Scientist: A methionine, with its flexible, oily side chain, stands out on this helical face of small ribosomal subunit protein uS11m. The binder is a 74-residue minibinder.

The target sequence is: MRWDGKVYEEVPIAHIKATYNNTHIQVVSFDNQPFSRTSCGTEGFQNAKKGTAIAAQTAAMAAAVKARMKGVLHVRVMVKGLGPGRKAAIKGLTMGGLEVISITDNTPVPHNGCRPRKARRLTSPKKIGQQQ

The starting binder, our initial baseline, is: SVLESIRRALRQLRRLQREFAANMRRYFARLAAEGSGEISEEERNRQYRMMRRNMYRMVAEIARETIAERLAAA

Backbone model:
């Protein structure tokens, strides 16, 4: 299947990094040439901690419009992190006029650590208040 | 010419702004129709107004950046 005459592997990528305090969006070509980059801070939000989802959505919309100005129409989304702007950023890309053809989660998945750990605890004082 | 390049880019930006506004209206209309229990009508309207204001600020910033880029390339 083709998008803008490109096969899936040639479709530009929108990277979303959703941290607790910020959301970063970067649209690049398949070979990592940048088309746009925004974050909540670059979009002038004064109080991003209260409007984090709205801030992320606005940053994503800005990135999408900038990418559209450079001729990008379809993107693959690669998302990392579990911050509050994760869903909002994807929605913002769509509102900005990009068509999201796939979404991939690049958050590292822990491998099963099968080795039982022998618990050697040098006992420390616990943070339990003791009046006795 | 550089002026014509700027005019074309700003026309494209205005078209994208209209698409964006239409998508935003459709999204908030869908939220109103679904009646999610977590967001009141007042809060939904507040978010809509905030996003609309931010759209205008974003478009103005992109327009200034686009003009500067086209002038620098000339």
């Amino acid at each position: 299947m083709r998008w803008d005459g490109k096969v899936y592997e040639e479709v530009p990528i929108a990277h979303i990094k959703a941290t607790y305090n910020n959301t970063h969006i970067q649209v690049v070509s398949f070979d990592n040439q940048p088309f746009s980059r925004t974050s909540c801070g670059t979009e002038g939000f004064q109080n991003a901690k209260k409007g984090t989802a709205i801030a992320a959505q606005t940053a994503a919309m800005a990135a999408a419009v900038k990418a559209r100005m450079k001729g990008v129409l379809h993107v693959r989304v690669m998302v990392k992190g579990l911050g509050p702007g994760r869903k909002a950023a994807i929605k913002g890309l769509t509102m900005g006029g990009l068509e999201v053809i796939s979404i991939t989660d690049n958050t590292p998945v822990p491998h099963n650590g099968c080795r039982p750990r022998k618990a050697r605890r040098l006992t420390s004082p616990k943070k339990i208040g003791q009046q006795q | 010419s550089v002026l014509e390049s700027i005019r074309r880019a700003l026309r494209q930006l205005r078209r994208l702004q209209r698409e964006f506004a239409a998508n935003m209206r459709r999204y908030f209309a869908r939220l109103a129709a679904e009646g999610s229990g977590e967001i009141s009508e007042e809060e939904r309207n507040r978010q809509y107004r905030m996003m609309r204001r931010n759209m205008y600020r974003m478009v103005a910033e992109i327009a200034r950046e686009t003009i500067a880029e086209r002038l620098a390339a000339a």

Colleague: All structures and outcomes here come from a prediction model, so real binding may differ.

Scientist: Do F20H and N23H together weaken or strengthen binding?

Colleague: They are predicted to weaken it. In the binder's first helix, a hydrophobic ring and a small amide both become histidine. Neither the start nor this mutant is placed reliably on the target, so contacts cannot explain the drop.

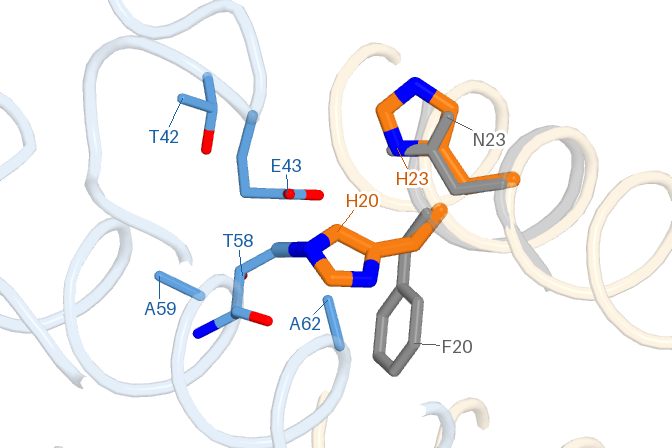
F20H and N23H near target Glu43, Thr58 and Ala62, with the old binder overlaid on the new pose, old side chains gray, new ones orange and target residues blue. Only one of the repeated predictions is pictured each time, with dashes for its possible hydrogen bonds; the discussion ignores those that don't recur across predictions.

Scientist: How would you characterise the impact of L16G on the bound state?

Colleague: The modelled bound state is destabilised. The binder's placement remains uncertain, but glycine removes a hydrophobic side chain from the first helix and may also loosen that helix.

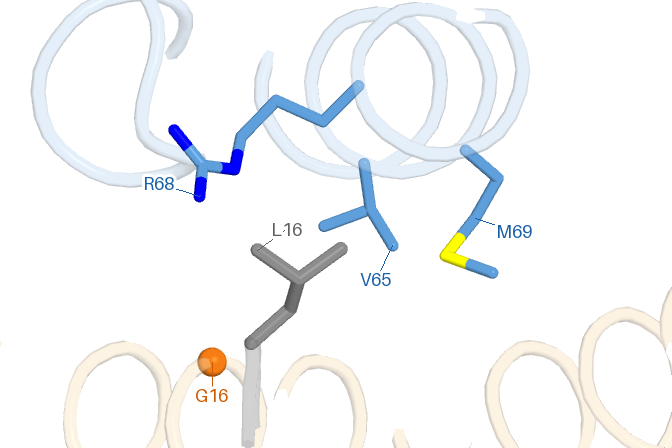
L16G beside target Val65, Arg68 and Met69.

Scientist: Is the mutant with Y27K and I62M an improvement over the baseline?

Colleague: No, it's a predicted step backward. The first helix trades an aromatic ring for a charge, and the second trades a branched side chain for a flexible one. With no dependable pose, I can't apportion the blame.

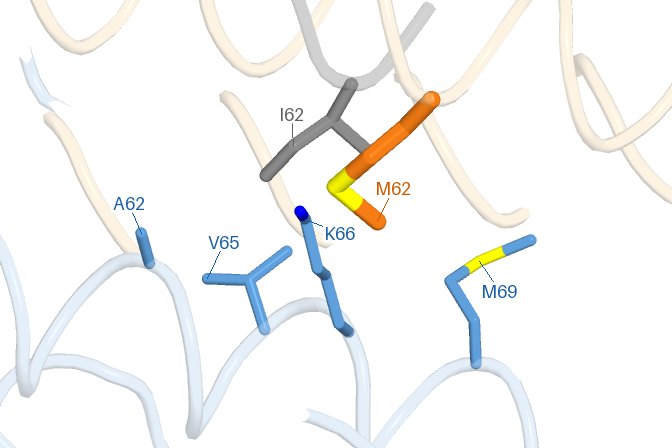
I62M among target Ala62, Val65, Lys66 and Met69.

Scientist: If we make Q12I and L16W, do we lose affinity?

Colleague: Yes, predicted affinity falls. Both add hydrophobic surface to the first helix, and tryptophan adds considerable bulk, but the complex is too uncertain to identify a clash.

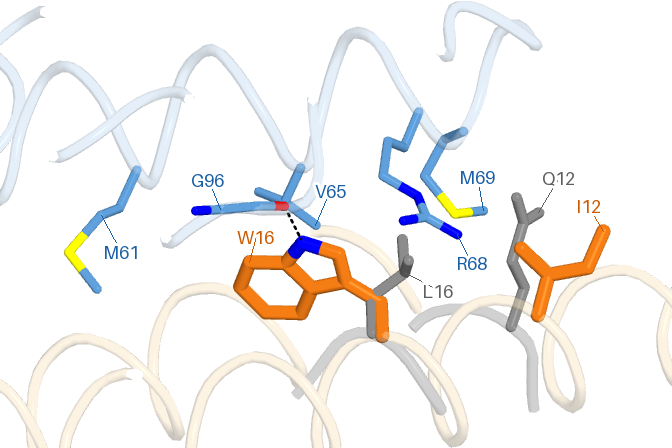
Q12I and L16W near target Val65, Arg68 and Met69.

Scientist: True or false: relative to the baseline, A9F with E19A would favor binding.

Colleague: False; the pair is expected to disfavor it. The first helix gains a large ring and loses a negative charge, with no trustworthy contacts to show which matters.

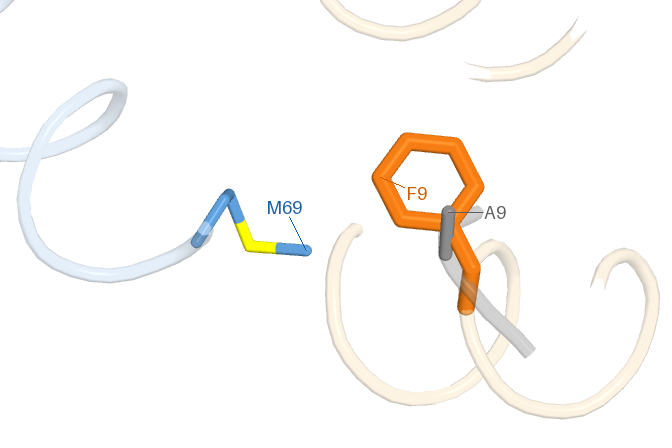
A9F beside target Met69.

Scientist: Up, down or flat: how do I62R and E65L affect binding?

Colleague: Down, in the prediction. On the second helix, a hydrophobic position becomes charged and a charged one becomes hydrophobic. How either version meets the target is unresolved.

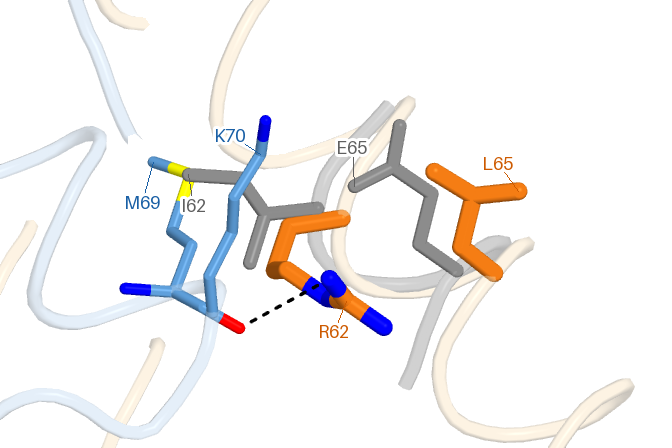
I62R and E65L near target Met69 and Lys70, with the old binder overlaid on the new pose.

Scientist: Do N23Y and E61H weaken or strengthen binding?

Colleague: They weaken predicted binding. Each helix receives a ring, replacing an amide on the first and an acid on the second. The geometry is again too doubtful to supply a reason.

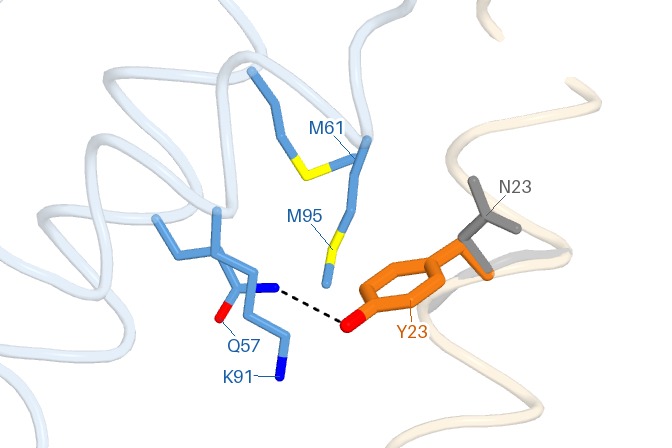
N23Y near target Met61, Lys91 and Met95, with the old binder overlaid on the new pose.

Scientist: What do L16F and Q47M do to the bound state?

Colleague: They destabilise it in the model. A first-helix leucine becomes aromatic and a second-helix glutamine becomes nonpolar. No settled pose explains the loss, and the start remains the baseline.

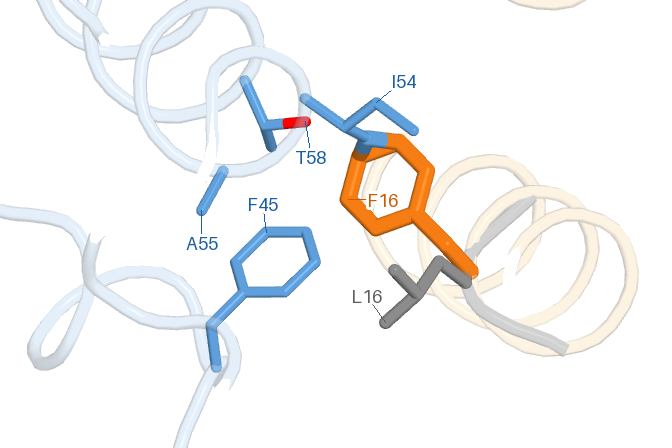
L16F near target Phe45, Ile54 and Thr58, with the old binder overlaid on the new pose.

Scientist: Is the E61R mutant an improvement for binding the target?

Colleague: Yes, a predicted improvement, and it becomes the baseline. The binder now has a credible pose, with Arg61 on its second helix grazing target Thr42 and Glu43. A positive side chain plausibly suits that acidic neighbour, which the old glutamate may have repelled.

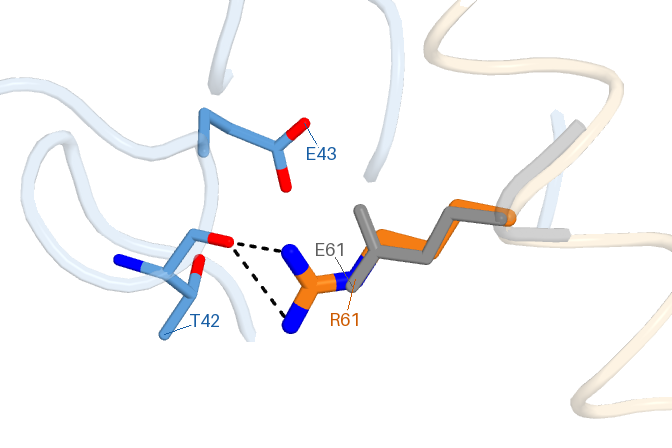
E61R beside target Thr42 and Glu43.

Scientist: If we make E65A, do we lose affinity?

Colleague: Yes, computed affinity falls. Glu65, on the binder's second helix, forms a salt bridge with target Lys66. Alanine cannot pair with that charge, and the mutant's placement becomes uncertain. Because this substitution comes alone, it suggests that the bridge helps position the binder.

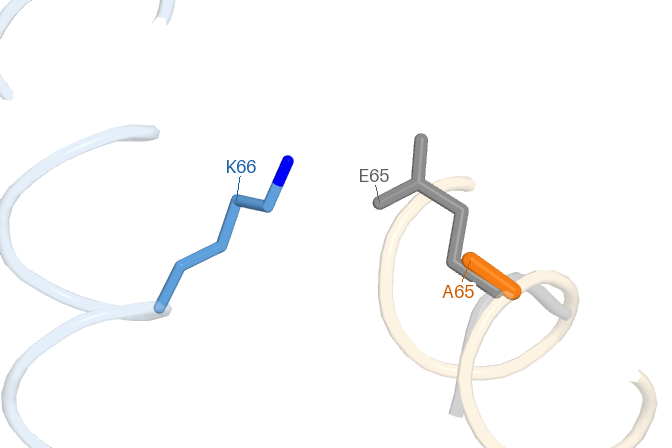
E65A beside target Lys66, with the mutant overlaid on the earlier design's pose.

Scientist: True or false: Q12Y with L16E would favor binding.

Colleague: False; it is predicted to disfavor binding strongly. In the baseline's first helix, Gln12 hydrogen-bonds to the backbone of target Arg68 and rests on target Met69, while binder Leu16 lies against both. The mutant has no clear binding position. Tyrosine may disrupt the hydrogen bond, and glutamate puts charge where a hydrophobic contact sits, but their effects aren't separated.

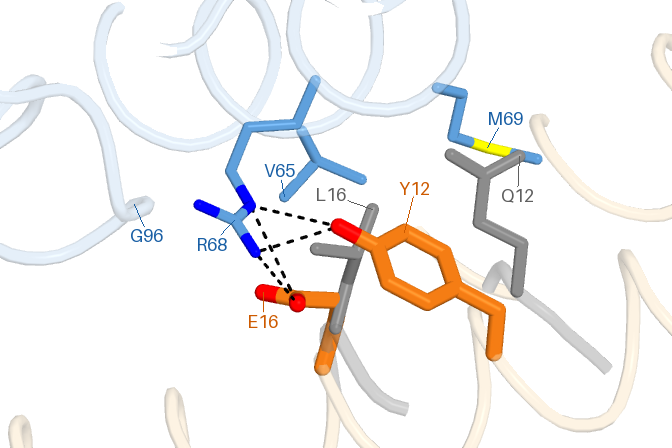
Q12Y and L16E near target Val65, Arg68 and Met69.

Scientist: Up, down or flat for E19Q with T66W?

Colleague: Predicted binding goes down. Binder Glu19, on the first helix, makes a salt bridge with target Arg68, while binder Thr66, on the second, only brushes target Met69. Glutamine keeps roughly the shape but drops the charge, and tryptophan could crowd its neighbours. Either might explain why the pose is no longer dependable.

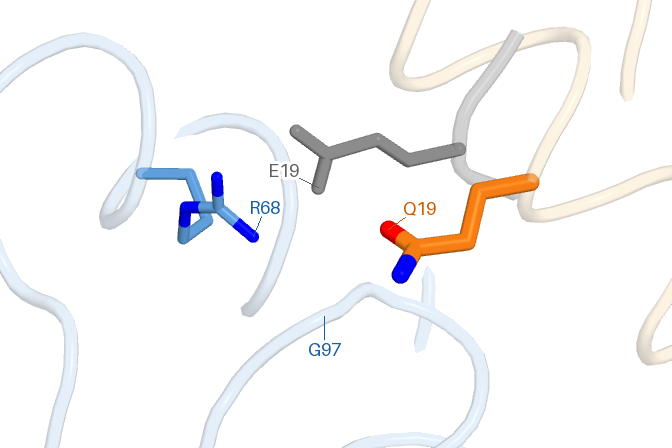
E19Q near target Arg68 and Gly97.

Scientist: Do M50E and M51L weaken or strengthen binding?

Colleague: They strengthen it in the model, and both second-helix substitutions join E61R in the baseline. Binder position 50 leans on target Ile54 as either methionine or glutamate. Binder Met51 only skims target Gln57 and Met95, whereas Leu51 settles against target Gln57 and Met61. That closer fit could explain the gain, though neither substitution is tested alone.

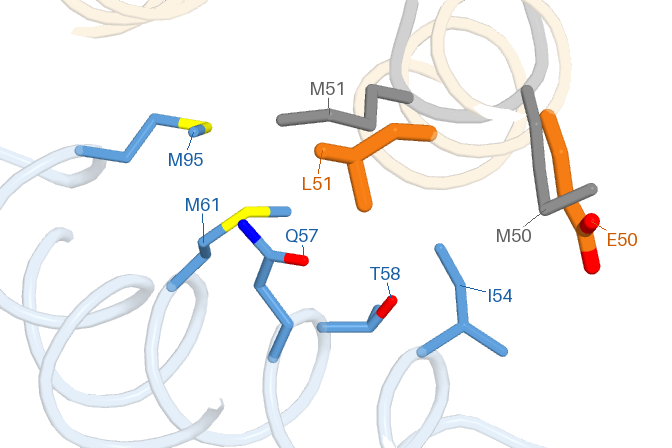
M50E and M51L near target Ile54, Gln57, Met61 and Met95.

Scientist: How would you characterise the impact of I62P?

Colleague: The modelled bound state is greatly destabilised. Binder Ile62 sits against target Val65 and Lys66, and with proline there is no reliable pose. Proline lacks the backbone hydrogen needed for helical bonding, so it probably distorts the second helix as well as shrinking the contact.

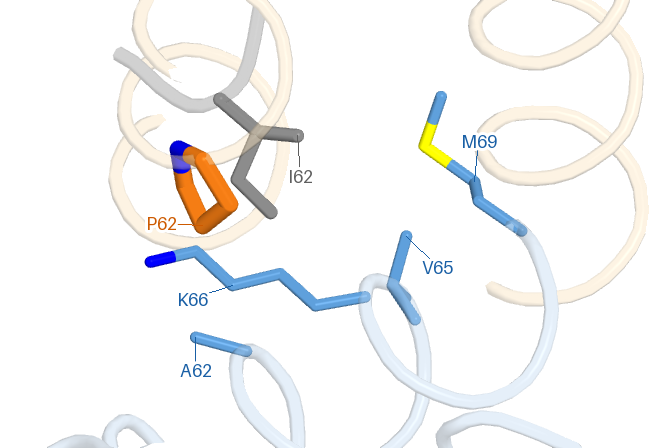
I62P near target Val65 and Lys66, with the mutant overlaid on the earlier design's pose.

Scientist: Is the R57K mutant an improvement over the baseline?

Colleague: No, predicted binding is on par, so the binder keeps Arg57. That second-helix arginine makes only glancing contact with target Glu43, and lysine makes no consistent contact. The charge is preserved, and there seems to be little interaction to lose.

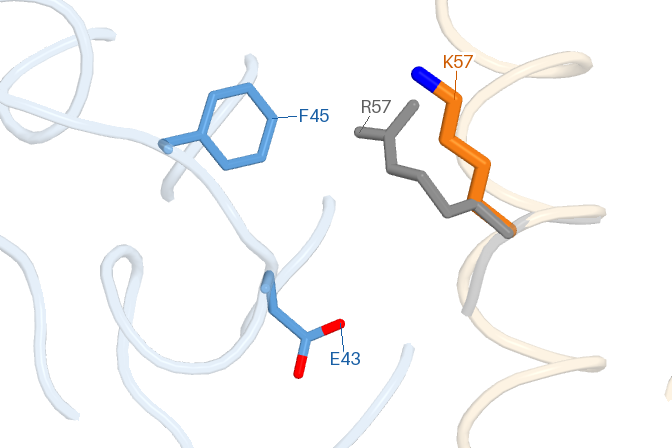
R57K near target Glu43 and Phe45.

Scientist: If we make A9L and M58K, do we lose affinity?

Colleague: Yes, expected affinity falls sharply. Binder Ala9, on the first helix, just reaches target Met69, while binder Met58, on the second, nestles against target Met61 and Ala62. The mutant cannot be placed with confidence. Burying lysine's charge on that nonpolar patch is a likely cost, although the larger leucine could contribute.

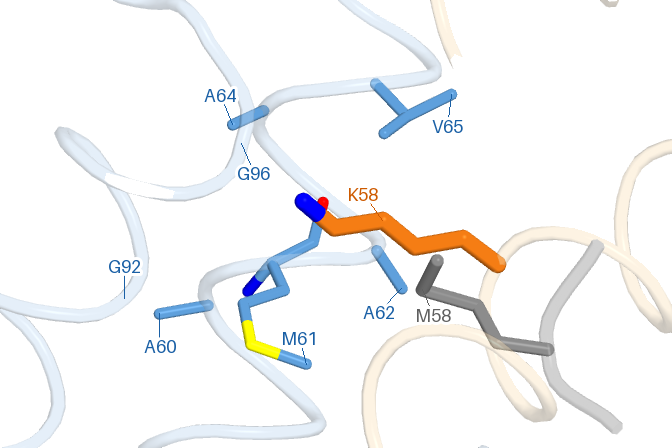
M58K near target Met61, Ala62 and Val65, with the mutant overlaid on the earlier design's pose.

Scientist: True or false: R61N with I62D would favor binding.

Colleague: False; the prediction is far worse. In this baseline, binder Arg61 forms a salt bridge with target Glu43, despite lying near the like charge of target Lys66. Binder Ile62 presses on target Val65 and Lys66. Asparagine gives up the bridge, and aspartate brings a charge beside the valine. Both could help explain the loss of a defined pose.

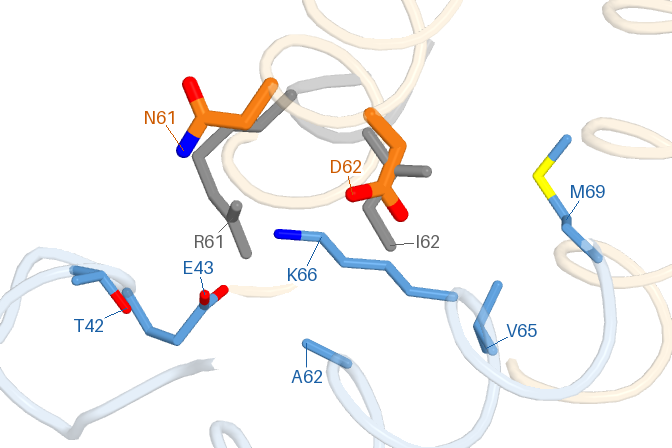
R61N and I62D near target Glu43, Val65 and Lys66.

Scientist: Up, down or flat: how do R8E and F20V affect binding?

Colleague: Up, by a large predicted margin, and both first-helix substitutions are kept. Binder position 8 has no lasting target contact before or after. Binder Phe20 lies on target Met61 and Met95, whereas the smaller Val20 meets target Gly96. Binder Met24 also gains packing against target Met61, as does binder Arg61 against target Glu43. Removing the ring may let the helices seat more closely, but the charge reversal at position 8 could matter too.

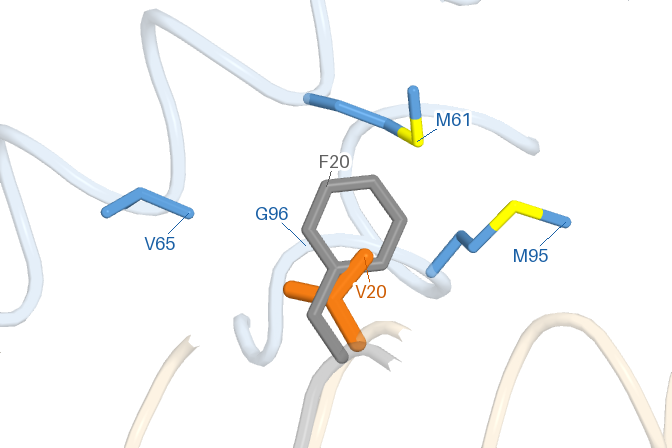
F20V among target Met61, Val65, Met95 and Gly96.

Scientist: Which design ranks best overall?

Colleague: The one carrying R8E, F20V, M50E, M51L and E61R. Its predicted binding is far better than the start's, and its interface is modelled with confidence.

Its sequence is: SVLESIREALRQLRRLQREVAANMRRYFARLAAEGSGEISEEERNRQYRELRRNMYRMVARIARETIAERLAAA

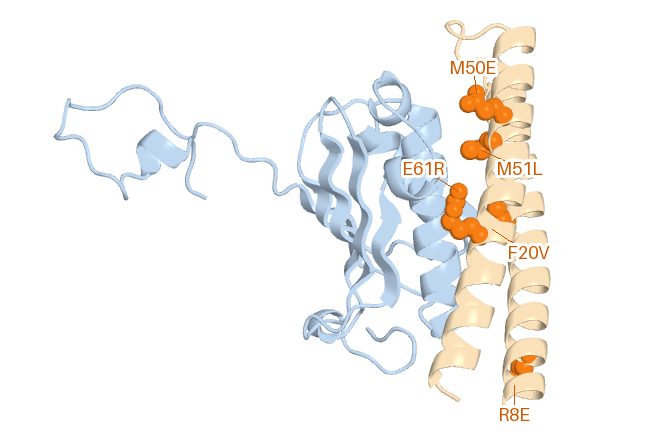
The whole final complex, with the target pale blue, the binder pale orange and side chains that differ from the start as orange spheres.

Scientist: So what does this target want from a binder?

Colleague: The predictions favor two intact helices covering its methionine-rich face. On the binder's first helix, Gln12, Leu13 and Leu16 gather around target Met69, and a compact Val20 fits against target Gly96. Binder Asn23, Met24 and Tyr27 meet target Met95, with the asparagine hydrogen-bonding to its backbone. On the second helix, hydrophobic Leu51, Met58 and Ile62 cover target Ile54, Met61, Ala62 and Val65, while binder Asn54 hydrogen-bonds to target Thr58.

Around that core, they favor complementary charges: binder Glu19 with target Arg68, binder Arg61 with target Glu43, and binder Glu65 with target Lys66. Single substitutions support the charges at binder positions 61 and 65.

The predictions disfavor glycine at binder position 16 and proline at 62. Mutants with charges at 16, 58 or 62, or large rings at 16, also fare worse, though that evidence comes from paired substitutions and is less certain.